# Fitting a minibinder to THA_332

An exposed β-strand edge poses a double chemical problem: its backbone needs hydrogen-bond partners, while the greasy side chains around it need shelter from water. This site on THA_332, a putative regulatory protein from Thermosipho africanus, adds a charged rim.

Target sequence: MFGLINIGFGNVIAGDRIVAIVNPESAPLKRLKEDAKEEGKLIDATYGRKTRAILISDSNHIILSAIQPETIAQRFMQSFFEIEEQLDKIRRKG

Starting 64-residue binder: EEEEEEEEESDEELYERFKKALKELIKLKKKKRKDKNYIGLVLFDKNLKPYKQYKYENGKLIVQ

All structures and outcomes here come from computational prediction of the interface, not from measurement.

The binder's first strand pairs with the target's backbone at Val19, Ile21 and Asn23. Its helix covers target Pro28, Leu32 and Ile56, while its other strands meet target Phe76, Met77 and Phe80. Below, residues belong to the binder unless marked as the target's.

## Step 1: Tyr15→Glu, Tyr51→Arg, Tyr56→Phe

Helical Tyr15 rests against target Pro28, Arg31 and Leu32 and hydrogen-bonds to target Asp35. On the second strand, Tyr51 hydrogen-bonds to target Glu70, and Tyr56 touches target Phe80. What's the verdict on these replacements?

Neutral: predicted binding is about unchanged, so the start remains the running best. Glu15 and Arg51 form salt bridges with target Arg31 and Glu70, and Phe56 adds target Phe2 and Phe76. These gains may be offset by position 15 losing target Leu32 and Asp35.

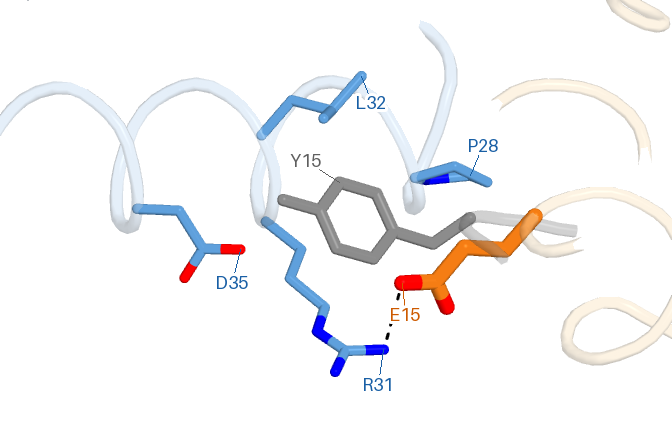
Tyr15→Glu, with the old side chain gray, the new one orange, and target Pro28, Arg31, Leu32 and Asp35 blue. These views use one predicted model apiece and draw its polar contacts as dashes; a bond that most other predictions lack is treated as absent in the text.

## Step 2: Glu12→Trp, Tyr15→Gln, Leu41→Met

Glu12 forms a salt bridge with target Arg31, which Tyr15 also touches. Leu41, on the first strand, contacts target Ile18 through Ile21 and Phe76. Is this variant better, worse or the same?

About the same, by prediction, and it is set aside. Trp12 lies against target Arg31, Gln15 hydrogen-bonds to it, and Met41 trades target Ala20 for Ala73. Comparable contacts seem to substitute for one another.

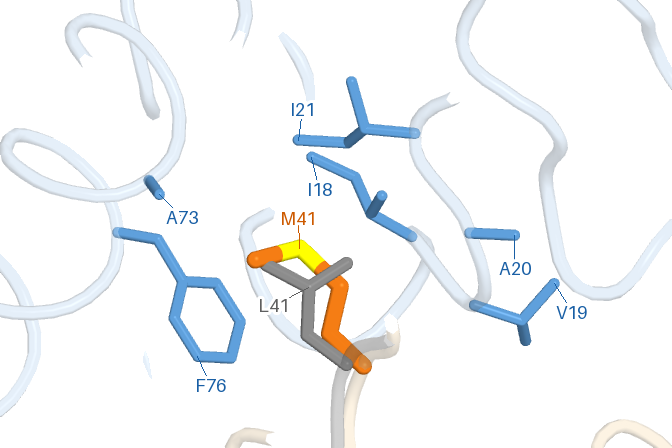
Leu41→Met beside target Ile18 through Ile21, Ala73 and Phe76.

## Step 3: Glu1→Asn, Tyr56→Ile

Terminal Glu1 has no lasting target contact, while Tyr56 leans on target Phe80. Is this variant a poorer binder than the running best?

No, it is predicted to be slightly better, and both replacements are kept. Ile56 touches target Phe2 and Phe80, while Asn1 stays out of contact. A nonpolar side chain plausibly suits these rings, though neither replacement is tested alone.

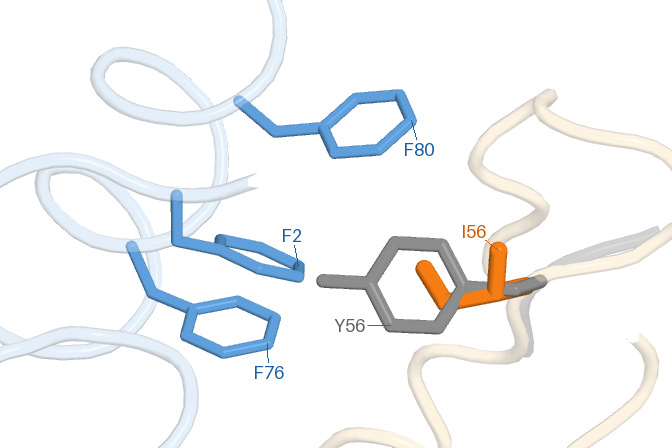
Tyr56→Ile beside target Phe2, Phe76 and Phe80.

## Step 4: Lys19→Met, Tyr54→Phe

Helical Lys19 only grazes target Leu32. Tyr54, on the second strand, covers target Ala73, Phe76 and Met77. How does this variant bind?

In the model, much as the running best does, so it is dropped. Met19 settles against target Leu32, but Glu12 loses its salt bridge. Phe54 keeps tyrosine's partners, suggesting that the ring matters more than the hydroxyl.

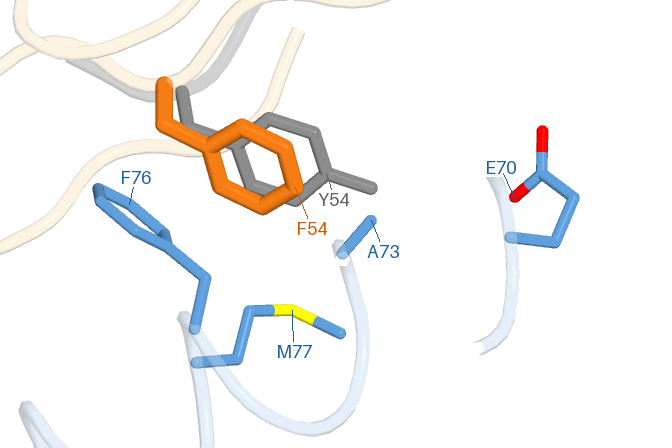
Tyr54→Phe with target Glu70, Ala73, Phe76 and Met77.

## Step 5: Val42→Phe, Ile56→Tyr

Val42 pairs its backbone with target Val19 and Ile21, and Ile56 touches target Phe2 and Phe80. Where does this variant stand?

Behind the running best in predicted binding, and it is discarded. Phe42 preserves the pairing. Tyr56 hydrogen-bonds to target Glu84 but loses target Phe2, and the salt bridge from Glu12 disappears. Undoing the isoleucine may explain part of the decline, and extra bulk at 42 could contribute.

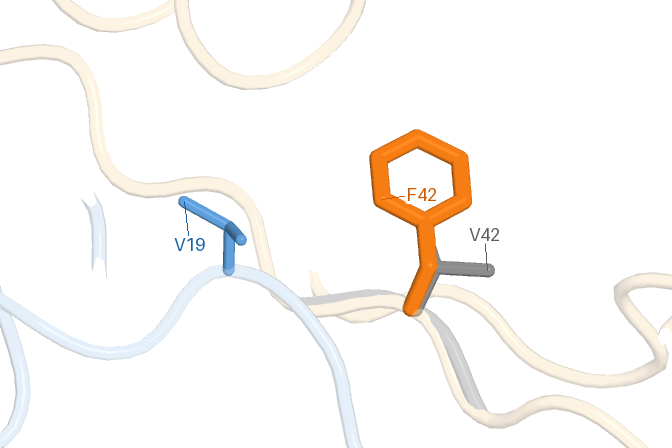
Val42→Phe beside target Val19.

## Step 6: Glu12→Gln, Leu43→Val, Phe44→His

Glu12 pairs with target Arg31. On the first strand, Leu43 touches target Ile21 and Ala73, and Phe44 covers target Ala20 and Val22. What is the predicted binding consequence?

Negligible. The running best stands. Gln12 hydrogen-bonds to target Arg31, Val43 keeps target Ile21, and His44 retains target Val22 and the backbone bond to target Ile21. The strand apparently tolerates somewhat smaller side chains.

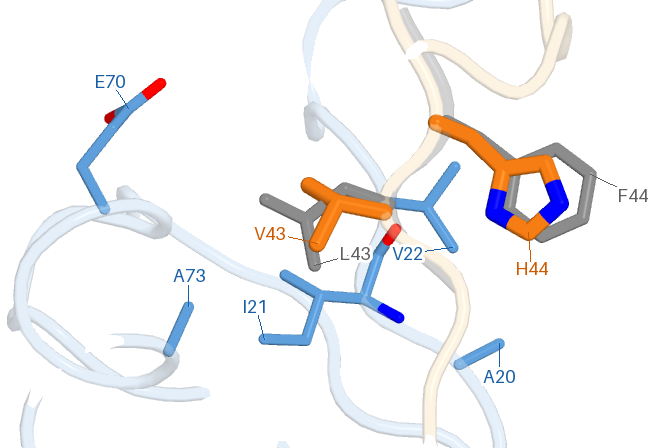
Phe44→His and Leu43→Val with target Ala20, Ile21, Val22, Glu70 and Ala73.

## Step 7: Ile26→Leu, Lys29→Val, Leu43→His

On the helix, Ile26 touches target Val19 and Asp58, and Lys29 hydrogen-bonds to the backbone of target Asp16 and Ile18. Leu43 meets target Ile21 and Ala73. What's the verdict here?

Unfavourable, with weaker predicted binding, so nothing is kept. Leu26 loses target Val19, Val29 cannot supply lysine's hydrogen bonds, and His43 gives up target Ala73 while bonding to target Asn23. Phe44 also loses a backbone bond. Any of the three replacements could be responsible.

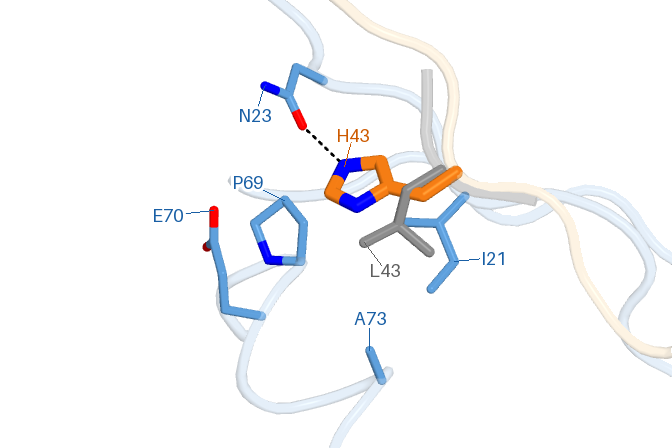
Leu43→His among target Ile21, Asn23, Pro69, Glu70 and Ala73.

## Step 8: Glu5→Phe, Lys30→Arg, Asn47→Asp

Glu5 and Asn47 sit in loops and Lys30 on the helix, none consistently touching the target. Is the variant better, worse or the same?

Slightly better in predicted binding, and it becomes the running best. Arg30 hydrogen-bonds to the backbone of target Asp58, while Phe5 and Asp47 find no partner. Arginine's long reach and multiple donors make it the likeliest contributor, although it is not isolated.

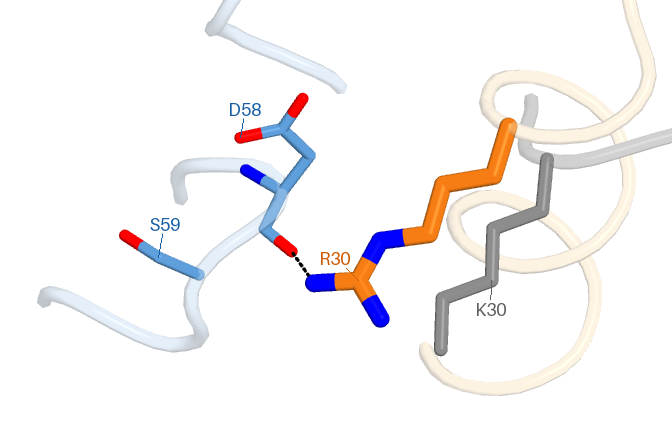
Lys30→Arg near target Asp58 and Ser59.

## Step 9: Leu14→Lys, Lys34→Tyr, Gly40→Ala

Helical Leu14 touches target Pro28, and loop residue Lys34 has no regular partner. Gly40, on the first strand, just brushes target Ile18, Val19 and Phe76. Is this a poorer binder?

No, it is predicted to be plainly better, and all three replacements carry forward. Ala40 meets target Phe2 and Phe76, Lys14 retains target Pro28, and Tyr34 remains unengaged. The added methyl may fill a small hydrophobic gap, but the gain belongs to the trio.

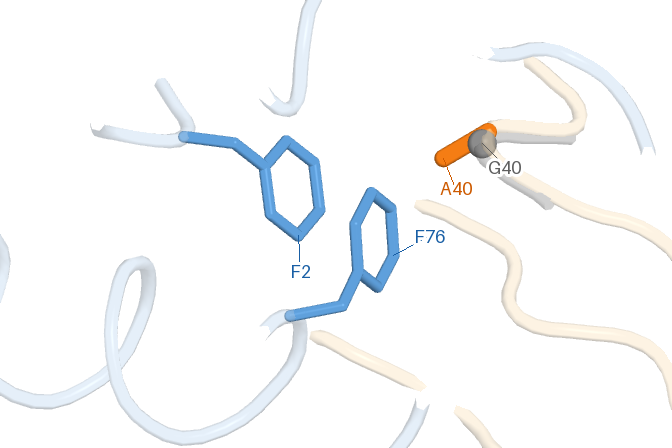
Gly40→Ala with target Phe2 and Phe76.

## Step 10: Glu12→Gln, Ile26→Asp, Lys46→Asn

Glu12 pairs with target Arg31, and Ile26 contacts target Val19 and Asp58. Loop residue Lys46 touches target Asn23 and bonds through its backbone to target Ser26. How does this variant compare?

It is expected to bind more weakly, and is dropped. Asn46 adds a hydrogen bond to target Asn23, but Gln12 and Asp26 scarcely reach the target. Since Gln12 is tolerated in step 6, suspicion falls on Asp26, which swaps hydrophobic packing for a negative charge near target Asp58.

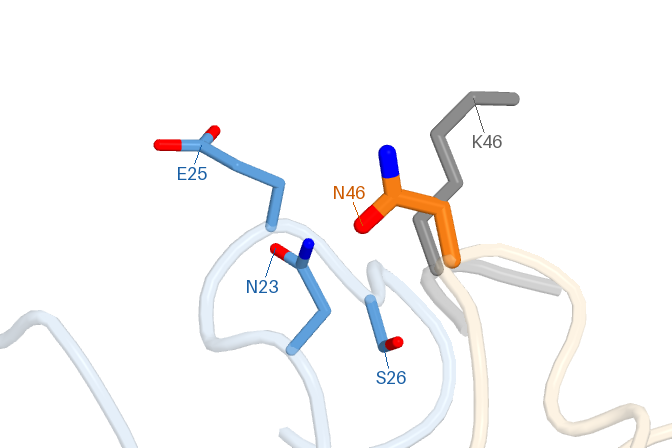
Lys46→Asn beside target Asn23, Glu25 and Ser26.

## Step 11: Arg30→Tyr, Ala40→Asn, Leu43→Tyr

Arg30 bonds to the backbone of target Asp58, Ala40 touches target Phe2 and Phe76, and Leu43 meets target Ile21 and Ala73. Where does this variant stand?

Far behind in predicted binding, so the running best stays. Tyr30 loses the hydrogen bond and Asn40 loses both aromatic partners. Tyr43 adds target Pro69 and a bond to the backbone of target Ala73, yet its bulk may shift the binder. The damage could well be shared.

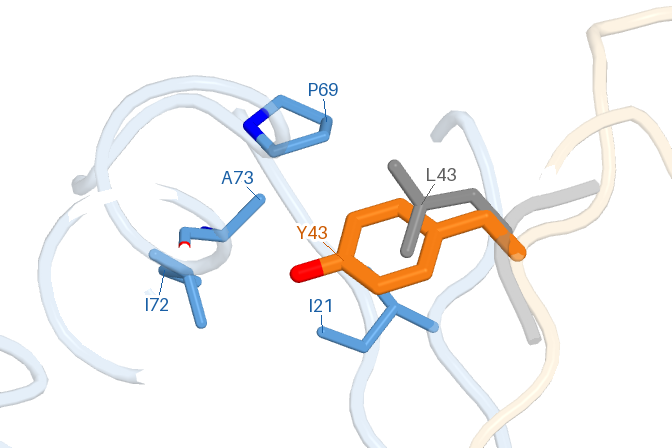
Leu43→Tyr among target Ile21, Pro69, Ile72 and Ala73.

## Step 12: Glu6→Asp, Asp35→Ser, Glu57→Lys

The binder's Glu6 and Asp35 lie in loops and Glu57 on the second strand, all without stable target contacts. What is the predicted effect on binding?

Minimal. None is kept. The new side chains also leave the target alone, which probably explains why the charge changes matter so little.

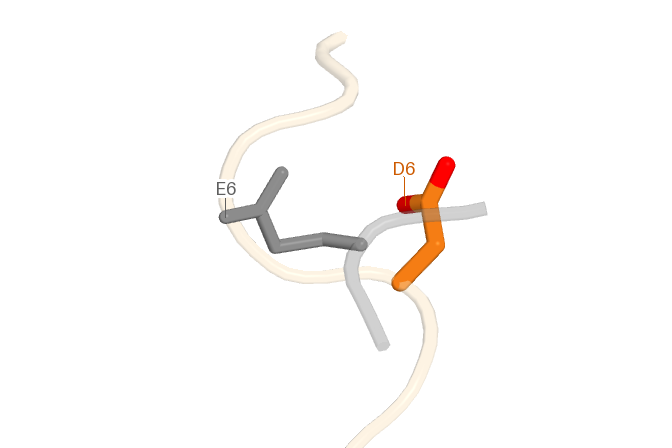
Glu6→Asp, with no target residue near enough to draw.

## Step 13: Ala21→Leu, Lys32→Leu, Ile56→Leu

Helical Ala21 and loop residue Lys32 lack persistent partners, whereas Ile56 touches target Phe2 and Phe80. What's the verdict on three leucines?

Neutral: modelled binding hardly moves, and the running best remains. Leu21 and Leu32 gain no contacts, and Leu56 keeps only target Phe80. Reaching target Phe2 from position 56 therefore seems dispensable here.

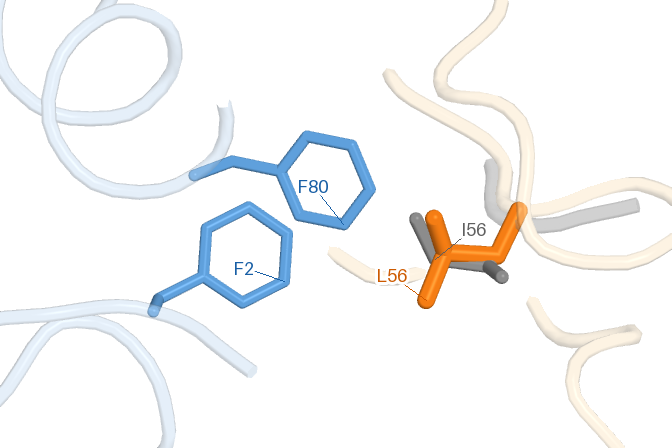
Ile56→Leu beside target Phe2 and Phe80.

## Step 14: Tyr34→Gly, Tyr54→Phe

Tyr34 has no settled target contact, while Tyr54 covers target Ala73, Phe76 and Met77. Is this variant better, worse or the same?

Predicted binding is about the same, and neither replacement is kept. Phe54 again preserves the packing. Gly34 makes no contact, suggesting that Tyr34 adds little in step 9. Ala40 loses target Phe76 without evident cost.

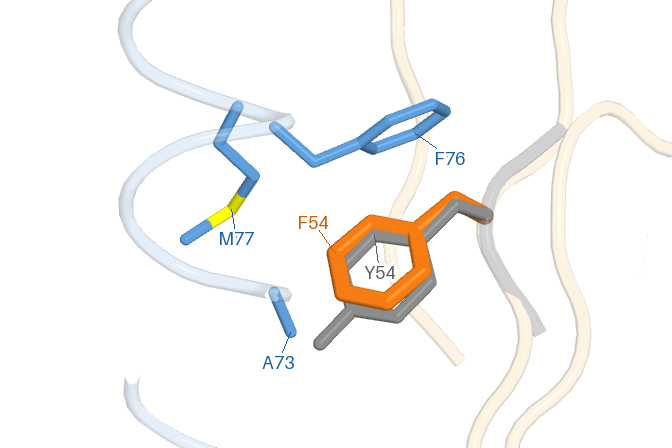
Tyr54→Phe against target Ala73, Phe76 and Met77.

## What this target wants

The overall best is the step 9 design, which includes the replacements from steps 3 and 8 and is predicted to bind far better than the start.

Final sequence: NEEEFEEEESDEEKYERFKKALKELIKLKRKKRYDKNYIALVLFDKDLKPYKQYKIENGKLIVQ

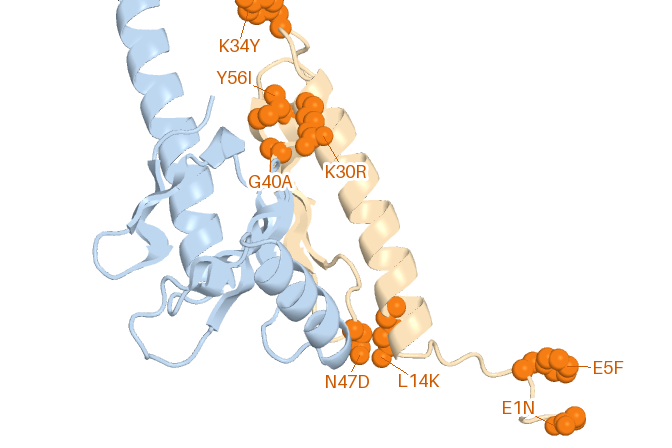
The final complex, with the target pale blue, the binder pale orange and side chains changed from the start as orange spheres.

The predictions favor a strand paired through the backbones of positions 42 and 44, with small Ala40 facing the target's aromatic rings and medium nonpolar side chains at 41 and 43. Alongside it, they favor an aromatic ring at 54 and an aliphatic residue at 56.

On the helix, they favor Ile26 against target Val19, with long hydrogen-bond donors at 29 and 30 reaching the target's backbone. Phe18 and Leu22, like Leu61 on the third strand, supply hydrophobic contacts but are never varied. Positions 12, 15 and 51 appear more forgiving.

The predictions discourage aspartate at 26, valine at 29, asparagine at 40 and rings at 30, 42 or 43. Each warning is an inference, since these replacements always appear together with others.